# Minibinder replacements against ribosomal protein bS6

Target, small ribosomal subunit protein bS6 from Aquificota: MRYYELVFVLKPTLTEEEISSKVESVQSLITSNGGEIYNFEKWGRKELAYPIQNFNSGYYFIINFKTENYELPSKLEYNLRLDEDVIRFLAFKTKPPKKEEVKEETSAEKVEAAE

Starting minibinder, 94 residues: QEESEEEKEVRKELILFLLGLLDEADRLYEDGSPGKIEEFKEFVWDKVDDKLDEIVKKYKLKKSKDRNKETAKDYVENYFSLLERYLRSSSSQQ

The site centred on the target's β-sheet, where Val7, Trp43, Tyr60, Leu90 and Phe92 formed a hydrophobic surface among the charged Glu5, Glu41 and Arg88. A neighbouring target loop carried Tyr50. The binder lay against this surface with helices 1 and 3.

All structures and binding outcomes described here were computed predictions, not measurements. Each mutant was made from the best design so far, the incumbent, and compared with it. Replacements always refer to the binder.

## D23S

Binder Asp23, in helix 1, lay against target Tyr50 and formed a salt bridge with target Arg88. With serine there, predicted binding was about the same, and the starting design remained the incumbent. Ser23 hydrogen-bonded to Arg88 and binder Tyr79 reached target Leu90, which may have offset the lost contacts.

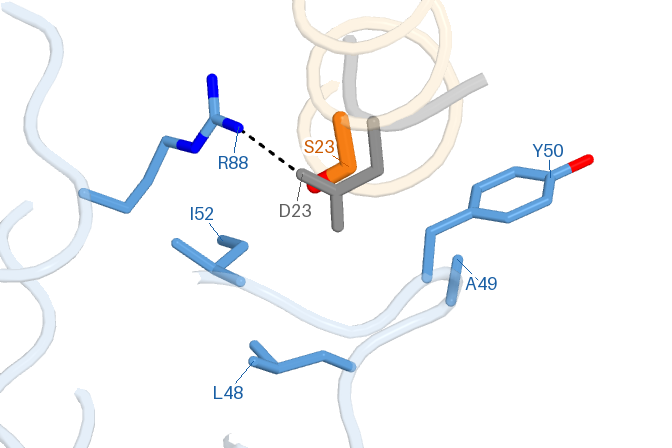
D23S is shown with the old side chain in gray, the new one in orange, and target residues including Tyr50 and Arg88 in blue. The close-ups each come from a single predicted structure, whose polar contacts are dashed; the text goes by what most predictions agree on, which may be fewer bonds.

## K12Q, D23S and N78A

D23S returned alongside replacements of Lys12 in helix 1, which touched target Trp43, and Asn78 in helix 3, which touched target Phe92. Predicted binding was much stronger, and this mutant became the incumbent.

The binder shifted on the target. Gln12 kept Trp43 and added a hydrogen bond to target Lys46, Ser23 met target Ile52 as well as Arg88, and Ala78 stayed on Phe92. Since D23S alone had been neutral, the gain probably needed at least one of the other replacements.

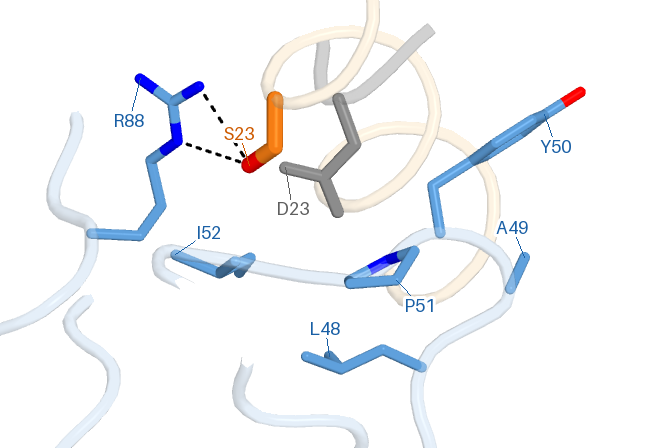
D23S is shown with target Tyr50, Ile52 and Arg88.

## L16V, G20S and D74R

In helix 1, Leu16 rested on target Trp43, Lys46 and Tyr60, while Gly20 only grazed target Tyr50. Asp74, in helix 3, touched target Phe92. The mutant had stronger predicted binding, and all three replacements were kept.

Val16 retained its partners and gained a backbone hydrogen bond to Tyr60. Ser20 fitted against target Leu48, Tyr50 and Ile52, plausibly filling space that glycine had left empty, though no replacement was tested alone.

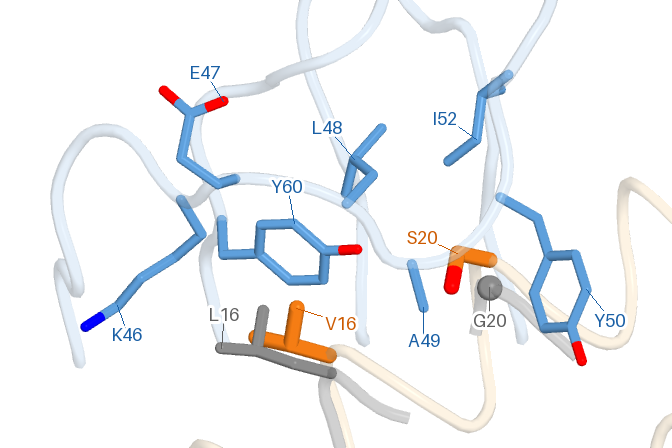
L16V and G20S are shown with target Lys46, Leu48, Tyr50, Ile52 and Tyr60.

## Q12L

Binder Gln12 lay on target Trp43 and hydrogen-bonded to target Lys46. Leucine made predicted binding much weaker and was dropped. It still touched both residues but could not form the hydrogen bond, and binder Val16 lost Trp43. A polar tip probably suited the lysine's neighbourhood better than a branched hydrocarbon did.

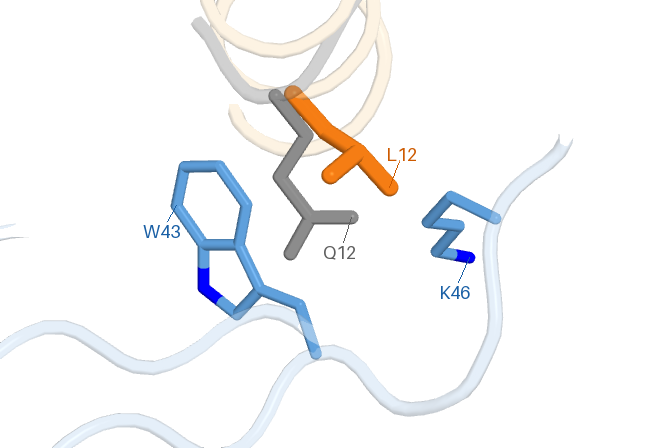
Q12L is shown beside target Trp43 and Lys46.

## L19F, E24H and Y86M

Binder Leu19 sat on target Val7, Tyr60 and Arg88, Glu24 touched target Tyr50, and Tyr86 hydrogen-bonded to target Arg81. Predicted binding came out weaker, so the incumbent stayed.

Phe19 additionally reached target Val9, Phe89 and Leu90, His24 kept Tyr50, and Met86 made no lasting contact. Crowding by the phenyl ring or loss of the Arg81 bond may have outweighed the broader packing.

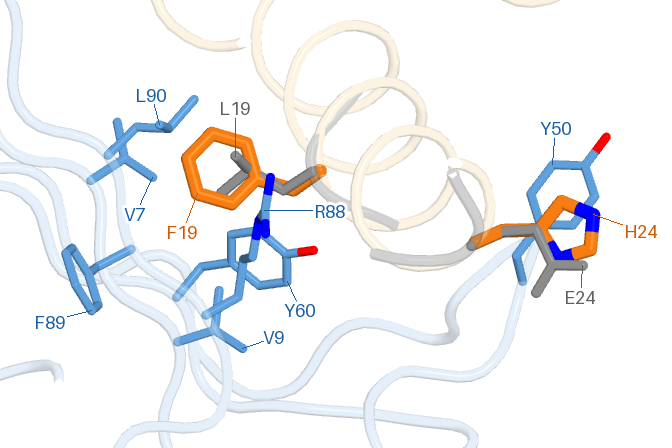
L19F and E24H are shown with target Val7, Tyr50, Tyr60 and Arg88.

## F17L, R27I and R85K

Binder Phe17 covered target Ala49 and Tyr50, Arg27 had no regular partner, and Arg85 formed a salt bridge with target Glu77. This mutant was set aside with much weaker predicted binding.

Leu17 only brushed the loop, Ile27 stayed out of contact, and Lys85 did not maintain the salt bridge despite its charge. Losing the aromatic ring, arginine's reach or both could account for the drop.

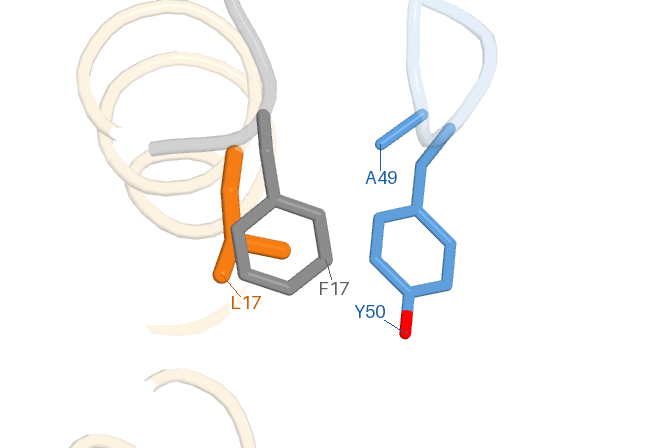
F17L is shown beside target Ala49 and Tyr50.

## Q12M, L22M and L82A

Binder Gln12 engaged target Trp43 and Lys46. Leu22 skimmed target Arg88 and Leu90, and Leu82 skimmed target Glu77 and Leu90. Predicted binding hardly moved, and the incumbent was retained.

Met12 touched both of glutamine's partners without the hydrogen bond. Met22 settled onto Arg88 and Leu90, and Ala82 onto target Leu90 and Phe92. That packing may have compensated, or flexible methionine may have fitted position 12 better than leucine had.

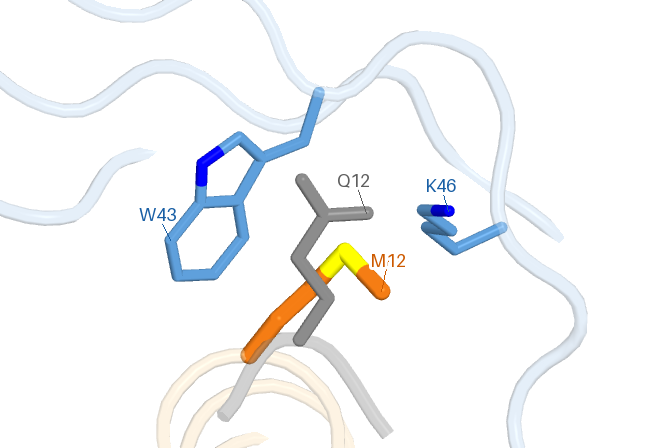
Q12M is shown beside target Trp43 and Lys46.

## F17Y, F40I and S81A

Binder Phe17 lay on target Ala49 and Tyr50, whereas Phe40 in helix 2 and Ser81 in helix 3 had no consistent target contact. Together the replacements gave stronger predicted binding and a new incumbent.

Tyr17 kept the same loop partners, Ile40 and Ala81 gained none, and binder Tyr86 lost its hydrogen bond to target Arg81. The contacts did not explain the gain.

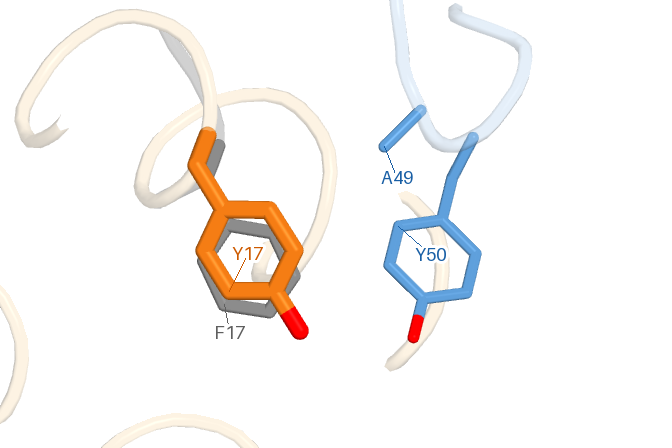
F17Y is shown beside target Ala49 and Tyr50.

## R11T, E24N and Y75I

Binder Arg11 paired with target Glu41, and Glu24 touched target Tyr50. Tyr75, in helix 3, hydrogen-bonded to target Glu5 while covering target Val7, Leu90 and Phe92. Predicted binding was much weaker, and nothing was carried forward.

Thr11 lost the salt bridge, Ile75 kept only Phe92, and Asn24 stayed on Tyr50. The shorter side chains at 11 and 75 probably could not reach the sheet's glutamates.

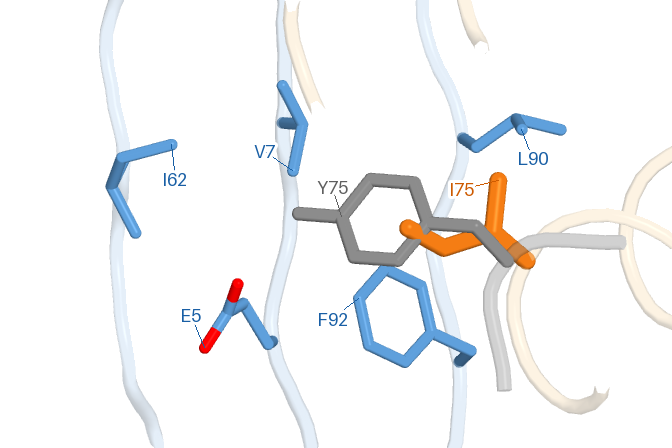
Y75I is shown with target Glu5, Val7, Leu90 and Phe92.

## L19M, I55L and A81V

Binder Leu19 contacted target Val7, Tyr60, Arg88 and Leu90, while Ile55 and Ala81 were outside the interface. Essentially unchanged predicted binding left the incumbent in place. Met19 kept those partners and added target Phe89, and Leu55 and Val81 found none. Methionine seemed an adequate stand-in for the similarly sized leucine.

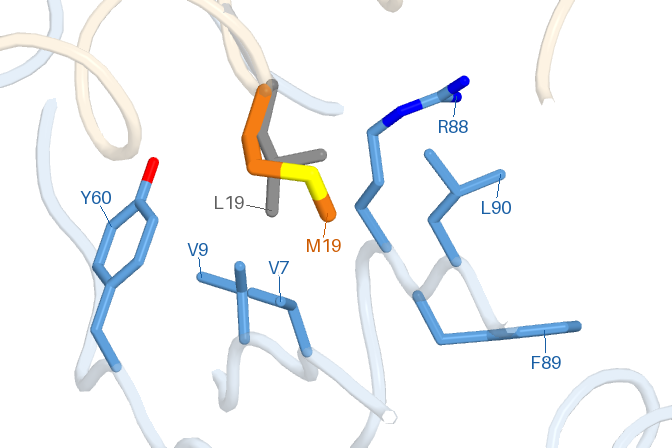
L19M is shown with target Val7, Tyr60, Arg88, Phe89 and Leu90.

## R74E

Binder Arg74 leaned on target Phe92. Reversing its charge left predicted binding about the same, and arginine was retained. Glu74 touched Phe92 too, suggesting that this contact depended on the side chain's carbon stem more than on its charge.

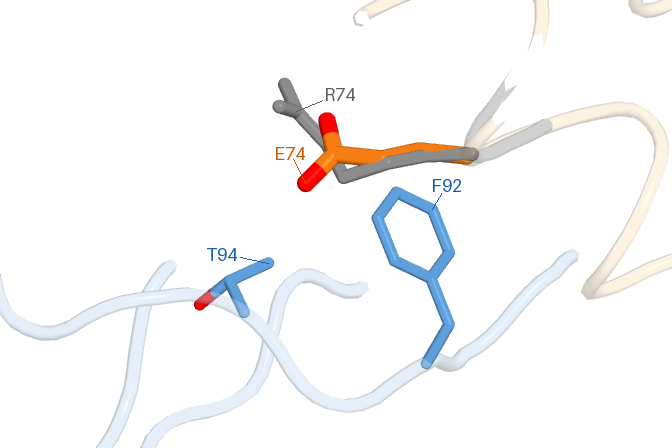
R74E is shown beside target Phe92 and Thr94.

## L22F

Binder Leu22, in helix 1, made only glancing contact with target Arg88 and Leu90. Predicted binding was stronger with phenylalanine, which entered the incumbent. Phe22 rested on Leu90, and binder Tyr17 gained a hydrogen bond to target Tyr50. The larger ring probably closed a gap over the hydrophobic sheet.

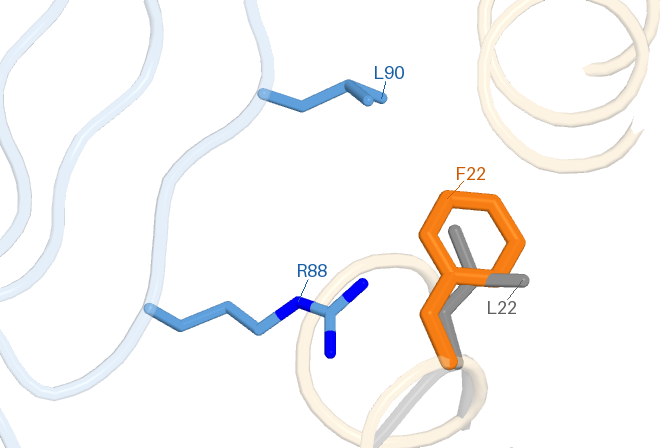
L22F is shown beside target Arg88 and Leu90.

## E24H, D50E and S90D

Binder Glu24 touched target Tyr50, while binder Asp50 and Ser90 lacked stable target partners. There was no appreciable change in predicted binding, and the mutant was not adopted. His24 still met Tyr50, and the other two remained out of contact. Position 24 apparently did not require a negative charge.

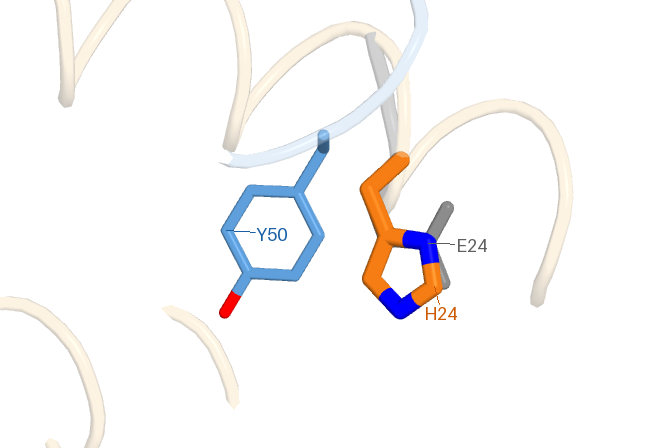
E24H is shown beside target Tyr50.

## S4E

Ser4, in the binder's N-terminal loop, had no persistent contact with the target. Glutamate there gave weaker predicted binding and was discarded. Glu4 found no partner either, and the only contact change was a new salt bridge from binder Arg11 to target Glu5, which left the decline unexplained.

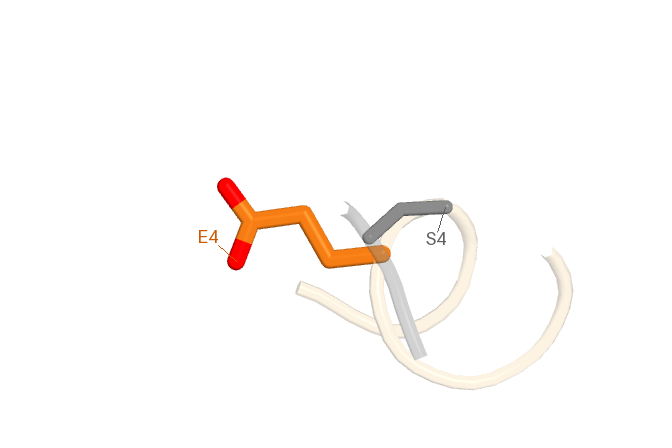
S4E is shown with no target residue close enough to be drawn.

## V16F, L19K and D26S

Along helix 1, Val16 touched target Trp43, Lys46 and Tyr60, Leu19 touched target Val7, Tyr60 and Arg88, and Asp26 formed a salt bridge with that arginine. Predicted binding became much weaker, and the incumbent stood.

The mutant could not be placed reliably on the target, so its contacts were unknown. Extra bulk at 16, a positive charge near Val7 and Arg88, and removal of Arg88's acidic partner were all plausible causes.

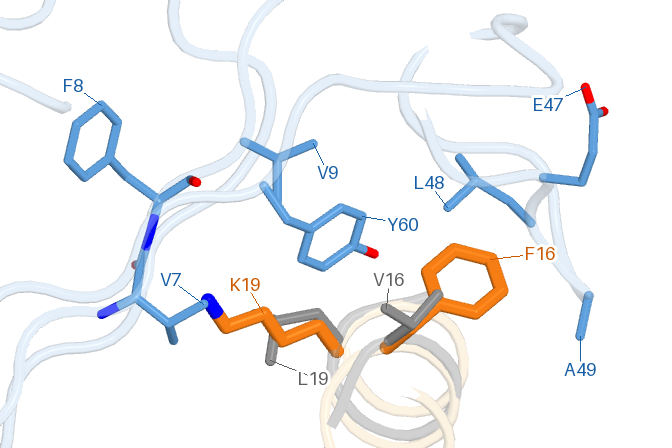
L19K and V16F are shown near target Val7, Leu48 and Tyr60, with the mutant laid onto the earlier design's pose.

## Y17L, Y75R and A78V

Binder Tyr17 lay on target Ala49 and Tyr50, hydrogen-bonding to the latter. Tyr75 bonded to target Glu5 and covered target Val7, Leu90 and Phe92, sharing the last two with binder Ala78. The combination was rejected for much weaker predicted binding.

Leu17 scarcely reached Ala49, Arg75 scarcely reached Glu5, and Val78 kept only Phe92. As in earlier mutants at 17 and 75, lost aromatic packing was a likely cost, though never isolated.

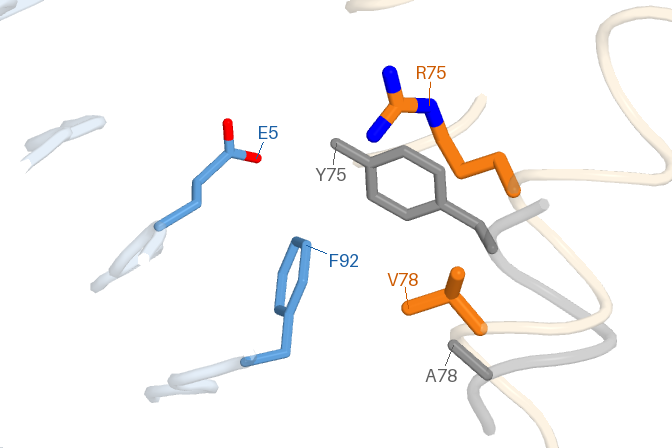
Y75R and A78V are shown near target Glu5 and Phe92, with the old binder laid onto the new pose.

## Q1L, Q12W and K47H

Binder Gln1 had no regular partner, Gln12 engaged target Trp43 and Lys46, and Lys47 grazed target Tyr50. Predicted binding was weaker than the incumbent's, and none was kept.

Trp12 hydrogen-bonded to target Glu41 and spread over target Trp43, Tyr60, Phe61 and Ile62, but left Lys46. Contacts at binder positions 1 and 47 were unchanged. The wider footprint may not have repaid the loss of the Lys46 interaction.

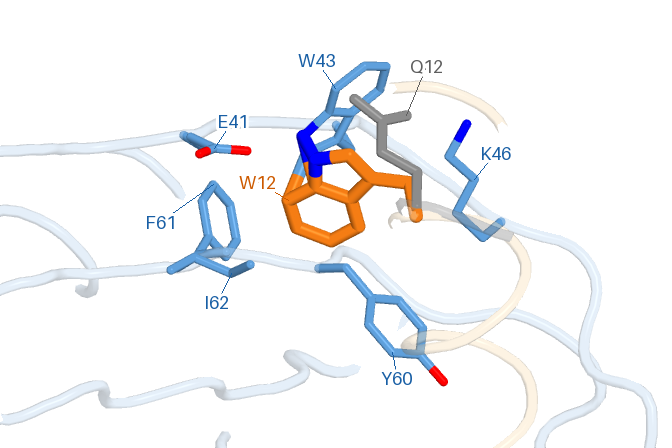
Q12W is shown with target Glu41, Trp43, Lys46, Tyr60 and Ile62.

## L19A

Binder Leu19 sat among target Val7, Tyr60 and Arg88. Trimming it to alanine made predicted binding weaker, so leucine stayed. Ala19 reached only Tyr60, and binder Tyr17 lost its hydrogen bond to target Tyr50. A methyl group was probably too small to fill this space.

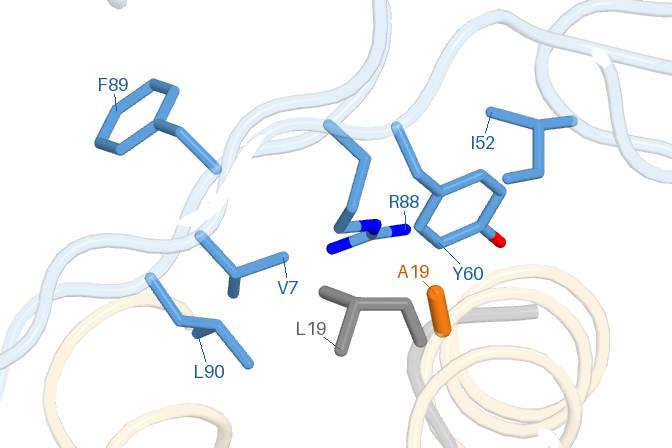
L19A is shown with target Val7, Tyr60 and Arg88.

## I15M, E24D and E70I

Binder Ile15 touched target Trp43, Glu24 touched target Tyr50, and Glu70 lightly brushed target Lys95. Much weaker predicted binding ruled this mutant out.

Met15 kept Trp43 and added target Val7 and Ile62, Asp24 stayed on Tyr50, and Ile70 had no lasting partner. These contacts offered no clear explanation, although aspartate's low helix propensity may have contributed.

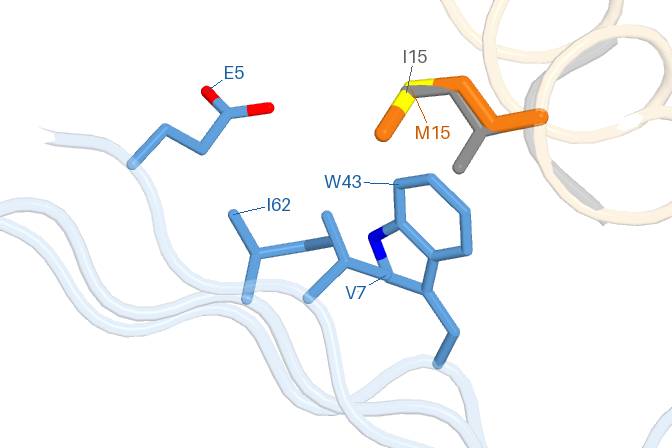
I15M is shown with target Val7, Trp43 and Ile62.

## The final design

The best design was the incumbent established by L22F. It carried K12Q, L16V, F17Y, G20S, L22F, D23S, F40I, D74R, N78A and S81A. Its predicted binding was much stronger than the starting design's, and its interface was modelled with confidence.

Final sequence: QEESEEEKEVRQELIVYLLSLFSEADRLYEDGSPGKIEEIKEFVWDKVDDKLDEIVKKYKLKKSKDRNKETAKRYVEAYFALLERYLRSSSSQQ

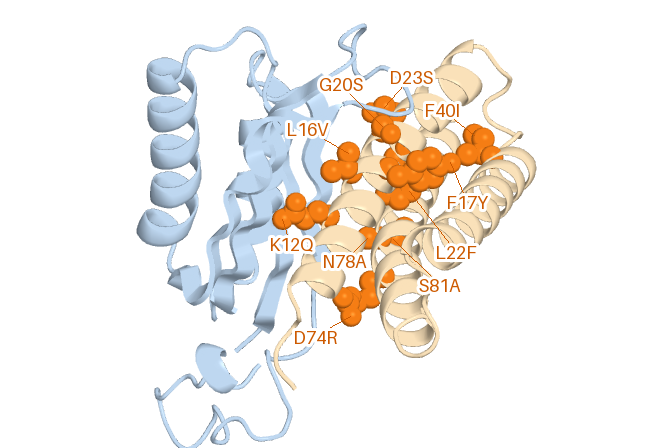
The final complex is shown with the target in pale blue, the binder in pale orange, and side chains that differ from the start as orange spheres.

## What the predictions favored

Over the target's sheet, the predictions favored hydrophobic side chains sized to their space. Binder position 19 took leucine or methionine against target Val7, Tyr60 and Arg88, and position 22 preferred phenylalanine to leucine against target Leu90. Binder Ile15 and Val16 covered target Trp43, while Tyr75 and Ala78 covered target Leu90 and Phe92. At the target's Tyr50 loop, the favored designs had an aromatic residue at binder position 17 and serines at 20 and 23.

Polar pairs completed the interface: binder Gln12 with target Lys46, Tyr75 with target Glu5, Arg11 with target Glu41, Asp26 with target Arg88, and Arg85 with target Glu77. Charge seemed to matter little at binder positions 24 and 74.

Single replacements argued against leucine at 12, alanine at 19 and, for unclear reasons, glutamate at 4. Combined replacements argued less directly against removing the rings at 17 and 75, breaking the salt bridges, or placing lysine or phenylalanine at 19. Touching more target residues did not by itself make predicted binding stronger.